# Shaping a nanobody against the Toprim domain of RecR

The surface this nanobody covers is a mostly helical patch, with nonpolar and charged side chains lying side by side. It belongs to the Toprim domain of recombination protein RecR from Levilactobacillus brevis.

Target sequence: THVLVVEQPKDIMVMEKMKEYHGLYHVLHGVMSPIEGKGPEDLNIASLINRLQQNPNIKEVIIATNATPEGEATAMYLSRLIKPAGIKVTRLAHGLS

Starting nanobody: QVQLQESGGGLVMTGGSLRLSCAVSGRTSSIDTMAWFRQAPGKEREFVSGMILKLGITYSADSVKDRFTISRDKTKNTVYLQMNSLKPEDTAVYYCAAALEGFGANPLKREDYDYWGQGTQVTVSS

All structures and binding effects here are model predictions, and experiments might show something different. Residues are numbered sequentially along each chain, not by an antibody scheme. Mutations are always in the binder, and each variant is made from and compared with the template, the best design so far.

## 1. Ile57 to Leu

Problem: What happens when Ile57 in CDR2 becomes its isomer, Leu?

Solution: Predicted affinity falls sharply. Ile57 rests against the target's Ala46, Ile49 and Leu81, whereas the variant has no reliable bound arrangement. Both side chains are hydrophobic, so the position of the branch probably matters.

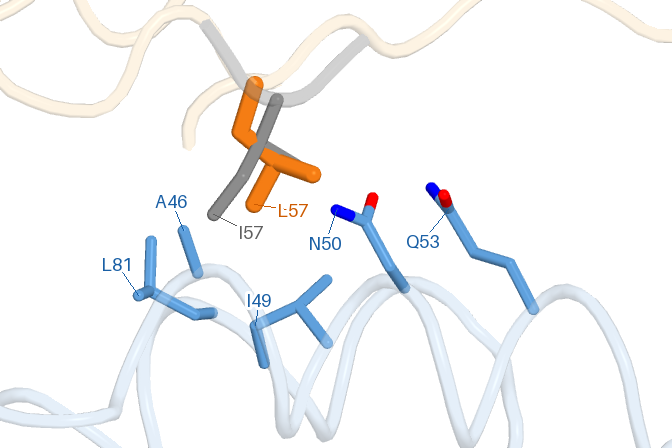
Ile57 to Leu near target Ala46, Ile49 and Leu81, with the old side chain gray, the new one orange and target residues blue. Here and below, any dashes link polar atoms that lie close in one sampled model; a bond that most other predictions lack is treated as absent in the text.

## 2. Phe103 to Asp

Problem: How does trading a ring for an acid, Phe103 to Asp in CDR3, affect the design?

Solution: It is predicted to impair binding severely. Phe103 only grazes the target's Arg80 in this template, yet with Asp the binder cannot be placed with confidence. So light a contact does not explain the loss.

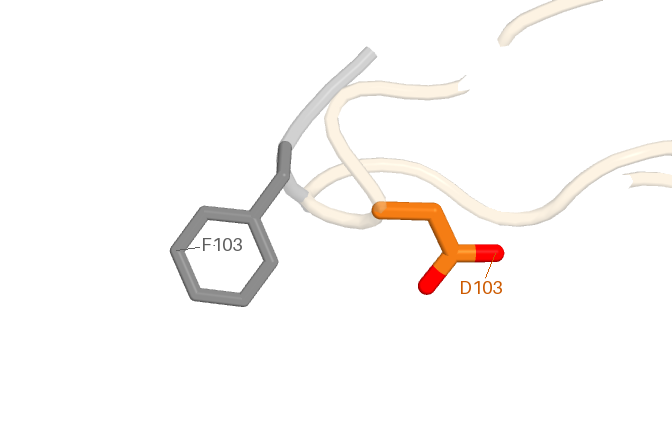
Phe103 to Asp, with no target residue near enough to be drawn.

## 3. Gly104 to Val

Problem: What comes of adding a side chain to CDR3 with Gly104 to Val?

Solution: The modelled interface deteriorates greatly. Gly104 just brushes the target's Arg80, and the variant's position is uncertain. The loop may need a backbone shape that glycine adopts easily and a branched residue resists.

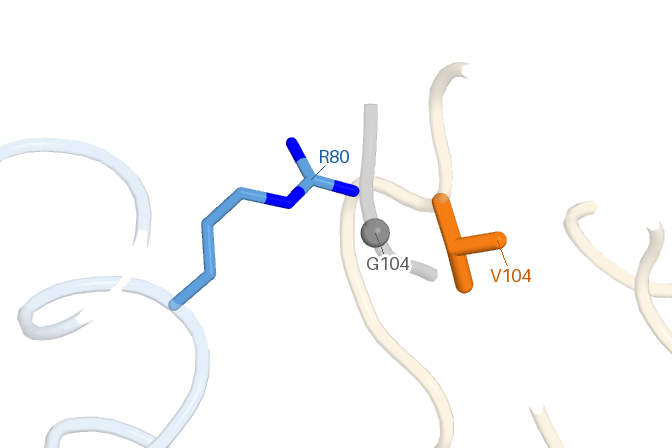
Gly104 to Val beside target Arg80.

## 4. Thr58 to Ile, Tyr59 to Trp and Ala105 to Asp

Problem: What follows from Thr58 to Ile and Tyr59 to Trp in CDR2, together with Ala105 to Asp in CDR3?

Solution: The combination is predicted to boost binding, and it becomes the template. Ala105 hardly reached the target's Arg80, while Asp105 forms a salt bridge with target Lys83. Trp59 gives up tyrosine's hydrogen bond to the backbone of target Leu81, but its broader ring lies against that residue and keeps the contact with target Pro84. Position 58 loses its backbone hydrogen bond to target Gln53, which Ile58 only skims.

Elsewhere, binder Asp32 gains a hydrogen bond and packing with target Tyr77, binder Phe103 reaches target Met32, and binder Ile57 loses target Ala46. The new charge pair and nonpolar contacts plausibly outweigh the losses, though no single mutation can take the credit.

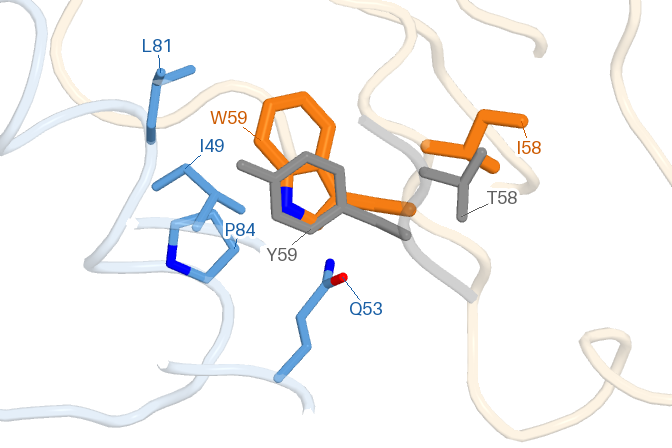
Tyr59 to Trp and Thr58 to Ile near target Ile49, Gln53, Leu81 and Pro84.

## 5. Asp32 to Trp, Leu55 to Thr and Phe103 to Lys

Problem: How does the new template respond to Asp32 to Trp in CDR1, Leu55 to Thr in CDR2 and Phe103 to Lys in CDR3?

Solution: Predicted affinity falls steeply, and no dependable complex emerges. In the template, Asp32 hydrogen-bonds to target Tyr77 and pairs with target Arg80. Leu55 lies against the target's Pro40, Glu41 and Tyr77, and Phe103 against its Met32, Ala73, Met76 and Tyr77. The variant removes an acid and two hydrophobic side chains, and any of these changes could be responsible.

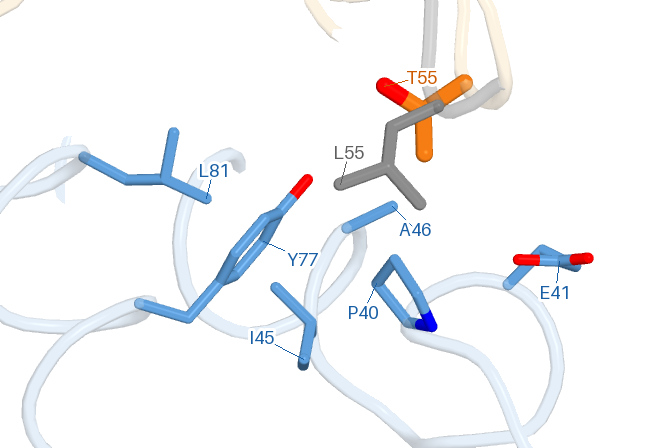
Leu55 to Thr near target Pro40, Glu41 and Tyr77.

## 6. Phe103 to Arg

Problem: What does Phe103 to Arg, in CDR3, do on its own?

Solution: It is predicted to diminish binding greatly. The phenyl ring sits against the target's Met32, Ala73, Met76 and Tyr77, while Arg finds no lasting partner. This largely nonpolar patch seems ill suited to a charged group, a reading consistent with the Asp and Lys variants.

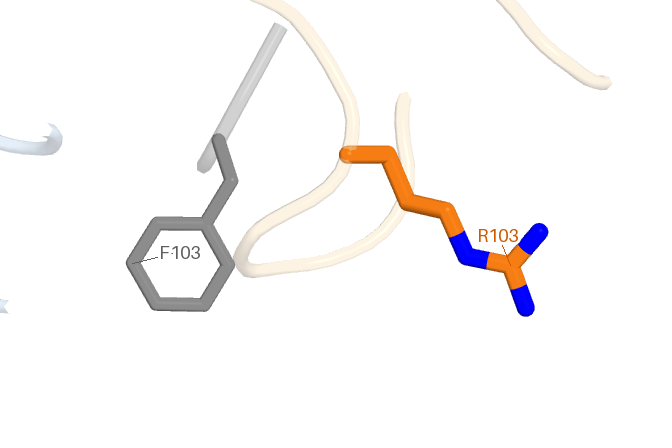
Phe103 to Arg, with no target residue within drawing range.

## 7. Asp105 to Gly

Problem: What is the effect of Asp105 to Gly in CDR3?

Solution: The modelled interface deteriorates badly. The salt bridge to target Lys83 disappears, leaving Gly105 in faint contact with target Arg80. This suggests that the charge pair matters, although glycine may also loosen the loop.

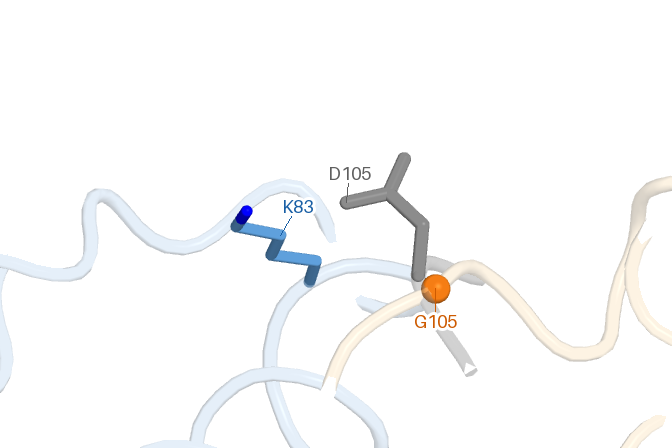
Asp105 to Gly beside target Lys83.

## 8. Ile57 to Val

Problem: How does shortening a CDR2 side chain by one carbon, Ile57 to Val, turn out?

Solution: Predicted affinity falls. Both residues touch the target's Ile49, so the contacts alone do not explain it. Val keeps isoleucine's branching but probably fills the space less fully. The drop is milder than that of Leu on the earlier template, hinting that both shape and size count.

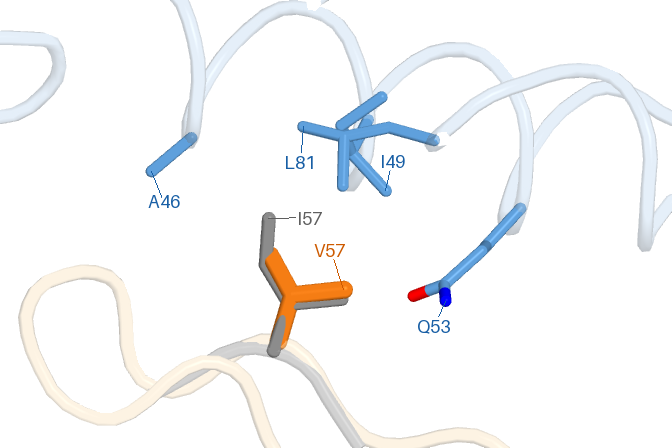
Ile57 to Val near target Ala46, Ile49, Gln53 and Leu81.

## 9. Asp32 to Glu

Problem: What happens when Asp32 to Glu lengthens a CDR1 side chain and keeps its charge?

Solution: The mutation is predicted to impair binding heavily. Asp32 packs against and hydrogen-bonds to target Tyr77 while forming a salt bridge with target Arg80. With Glu, the binder's placement is unreliable. The extra methylene may carry the carboxylate past the spot where it can serve both partners.

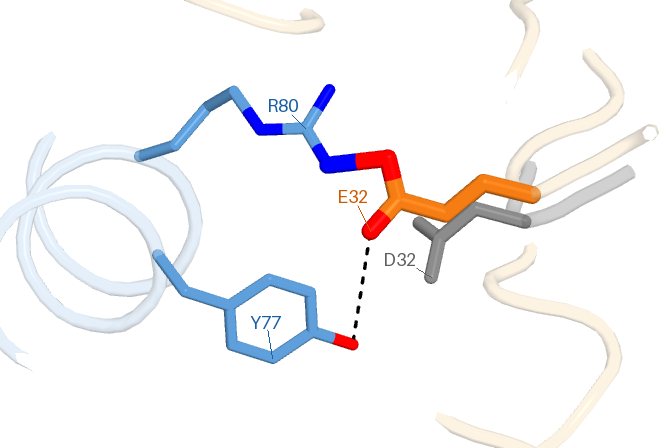
Asp32 to Glu beside target Tyr77 and Arg80.

## 10. Asp32 to Leu, Thr33 to Tyr and Ile52 to Tyr

Problem: What results from Asp32 to Leu and Thr33 to Tyr in CDR1, plus Ile52 to Tyr in CDR2?

Solution: Predicted affinity falls a long way, with no trustworthy bound structure. Leu cannot reproduce the polar bonds of Asp32 to target Tyr77 and Arg80. Thr33 hydrogen-bonds to that same arginine and Ile52 leans on target Leu81, so bulky rings may crowd both sites. These effects cannot be separated.

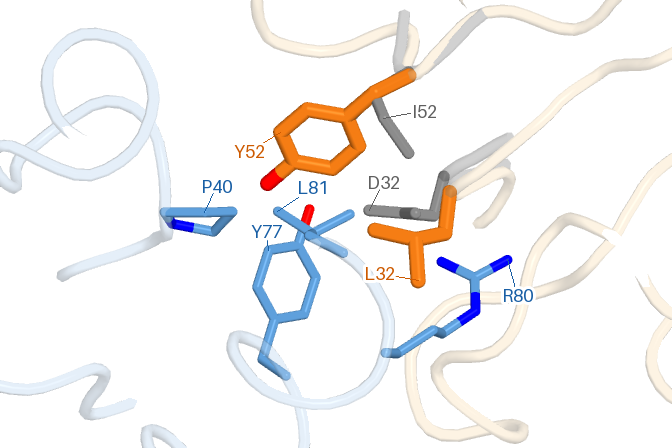
Ile52 to Tyr and Asp32 to Leu near target Pro40, Tyr77, Arg80 and Leu81.

## 11. Lys54 to Ile, Trp59 to Tyr and Phe103 to Leu

Problem: How does a variant fare with Lys54 to Ile and Trp59 to Tyr in CDR2, and Phe103 to Leu in CDR3?

Solution: The modelled interface deteriorates sharply, and its geometry becomes uncertain. Ile cannot form the salt bridge that Lys54 makes with target Glu41. The other mutations shrink the side chains covering target Leu81 and Pro84 and the patch around target Met76. Lost charge and reduced coverage may both contribute.

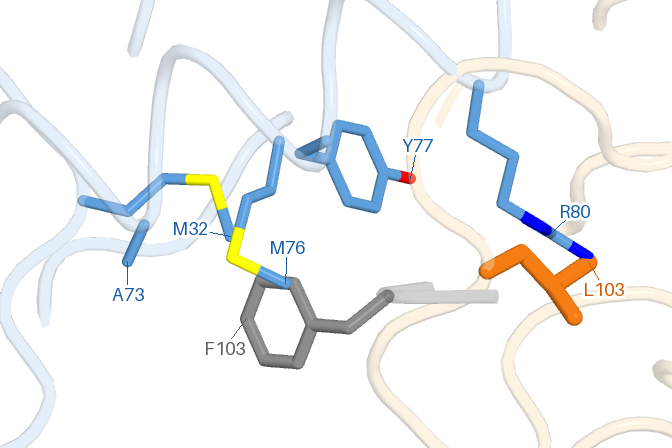
Phe103 to Leu near target Met32, Ala73, Met76 and Tyr77.

## 12. Asp112 to Glu

Problem: What does exchanging one acid for another, Asp112 to Glu in CDR3, bring?

Solution: It is predicted to diminish binding severely. Asp112 forms a salt bridge with the target's Arg80, but Glu112 holds no consistent contact with the target. As at binder position 32, reach appears to matter along with charge.

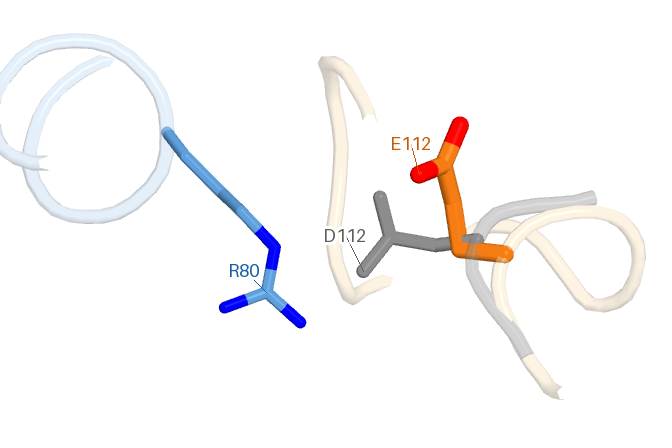
Asp112 to Glu beside target Arg80.

## 13. Ile52 to Leu, Gly102 to Asn and Asp105 to Ile

Problem: What if Ile52 to Leu in CDR2 accompanies Gly102 to Asn and Asp105 to Ile in CDR3?

Solution: Predicted affinity falls greatly, and the binder has no well-defined placement. Ile105 cannot pair with target Lys83, a likely cost given variant 7. Leu52 reshapes a side chain that meets target Leu81, and Asn102 adds bulk where glycine skims target Tyr77 and Arg80, but their shares are unknown.

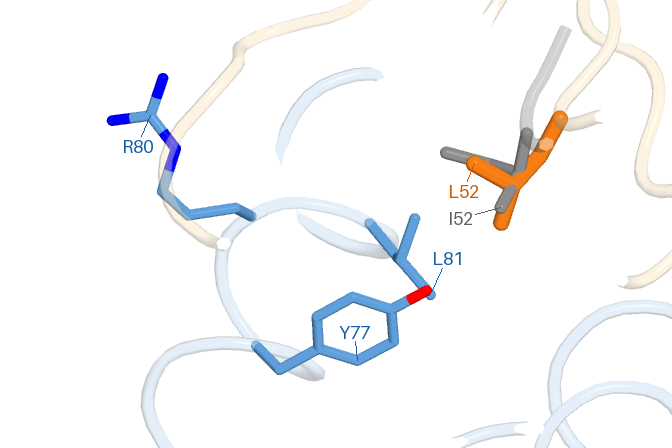
Ile52 to Leu near target Tyr77, Arg80 and Leu81.

## 14. Asp32 to Arg, Gly102 to Val and Gly104 to Arg

Problem: How do Asp32 to Arg in CDR1, and Gly102 to Val and Gly104 to Arg in CDR3, act together?

Solution: They are predicted to impair binding drastically, leaving no convincing complex. All three original residues lie near the target's Arg80, with Asp32 forming a salt bridge and the glycines touching it lightly. The new arginines could repel it, and replacing the glycines could strain CDR3.

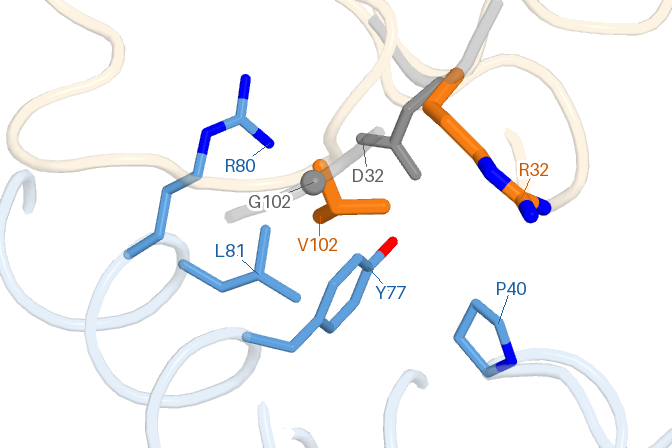
Asp32 to Arg and Gly102 to Val near target Pro40, Tyr77, Arg80 and Leu81.

## 15. Asp32 to Asn, Ile52 to Asp and Leu55 to Phe

Problem: What is the result of Asp32 to Asn in CDR1, with Ile52 to Asp and Leu55 to Phe in CDR2?

Solution: The modelled interface deteriorates severely, and the new contacts cannot be read reliably. Asn32 lacks the charge that pairs with target Arg80. Asp52 puts a charge where Ile met the target's nonpolar Leu81, and Phe55 adds bulk where Leu fitted against its Pro40, Glu41 and Tyr77. Each is a plausible cause.

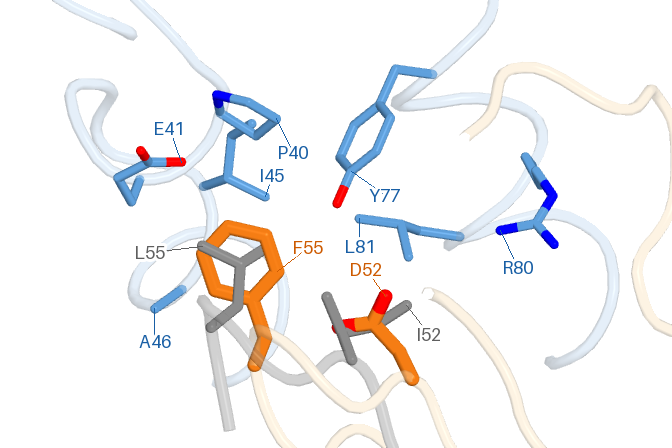
Leu55 to Phe and Ile52 to Asp near target Pro40, Glu41, Tyr77 and Leu81.

## 16. Leu55 to Tyr, Ile57 to Val and Trp59 to Tyr

Problem: Where do Leu55 to Tyr, Ile57 to Val and Trp59 to Tyr, all in CDR2, take the design?

Solution: Predicted affinity falls far below the template's, and the binding position is in doubt. The original residues cover a strip of the target that includes Pro40, Ile49, Leu81 and Pro84. Val57 alone causes a smaller drop, so one or both tyrosines probably add to the loss.

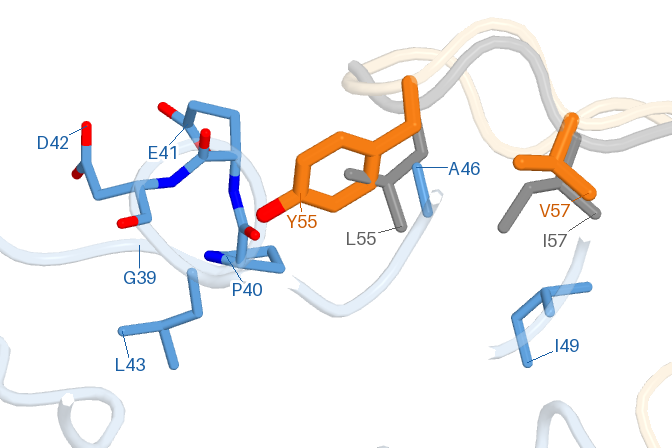
Leu55 to Tyr and Ile57 to Val near target Pro40, Glu41, Ala46 and Ile49.

## 17. Ile52 to Val

Problem: What does removing one carbon in CDR2, with Ile52 to Val, do?

Solution: Predicted affinity rises, and this variant becomes the template. Ile52 rests on the target's Leu81, whereas Val52 only brushes that residue and target Tyr77. Meanwhile, binder Asn106 gains a contact with target Lys83. The smaller side chain may let neighbouring loops settle better, since the local contacts alone do not explain the gain.

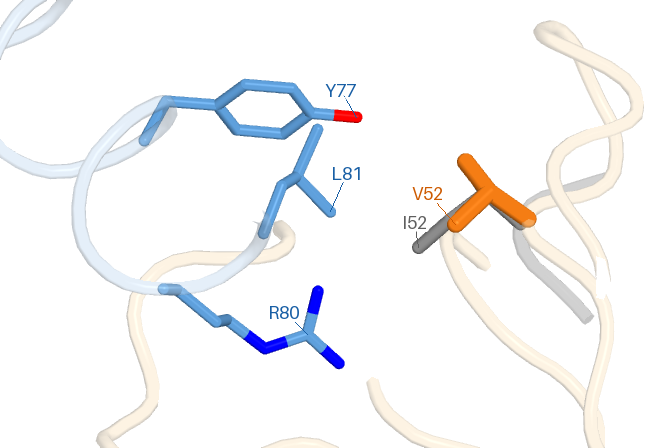
Ile52 to Val near target Tyr77, Arg80 and Leu81.

## What the target asks of a binder

The best design is variant 17, which carries Ile52 to Val, Thr58 to Ile, Tyr59 to Trp and Ala105 to Asp. Its predicted affinity is far above that of the starting nanobody, and its interface is modelled with confidence.

Final sequence: QVQLQESGGGLVMTGGSLRLSCAVSGRTSSIDTMAWFRQAPGKEREFVSGMVLKLGIIWSADSVKDRFTISRDKTKNTVYLQMNSLKPEDTAVYYCAAALEGFGDNPLKREDYDYWGQGTQVTVSS

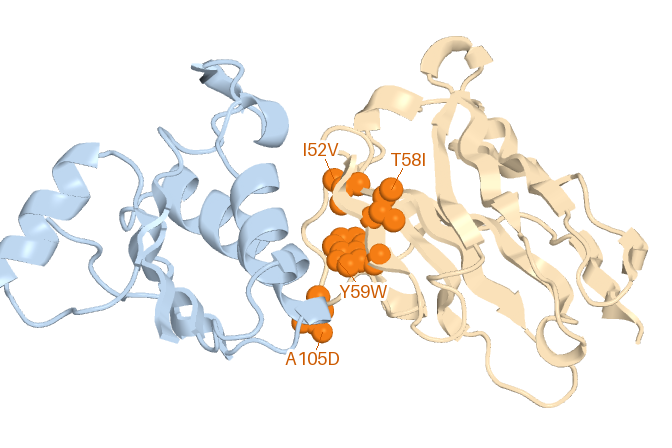
The final complex, with the target pale blue, the binder pale orange and the side chains that differ from the start as orange spheres.

The predictions favor well-placed opposite charges. Binder Asp32 and Asp112 pair with target Arg80, which also hydrogen-bonds to binder Thr33, and Asp32 engages target Tyr77 as well. Binder Asp105 pairs with target Lys83, and binder Lys54 with target Glu41.

They also favor closely fitted hydrophobic side chains. Binder Phe103 covers the target's Met32, Ala73, Met76 and Tyr77. In CDR2, Leu55 lies among target Pro40, Ile45, Ala46 and Tyr77, Ile57 meets target Ile49, and Trp59 spans target Leu81 and Pro84. Binder Pro107 and Leu108 rest on that proline too, and position 52 does better with Val than with Ile. The preferences at binder positions 33, 54, 55, 58, 59 and 102 are less certain, because these change only in combinations.

The predictions argue against a charged residue at binder position 103, lengthening Asp32 or Asp112 to Glu, removing the acid at 105, adding bulk at Gly104, and replacing Ile57 with Leu or Val. On this surface, a single carbon can shift predicted binding in either direction.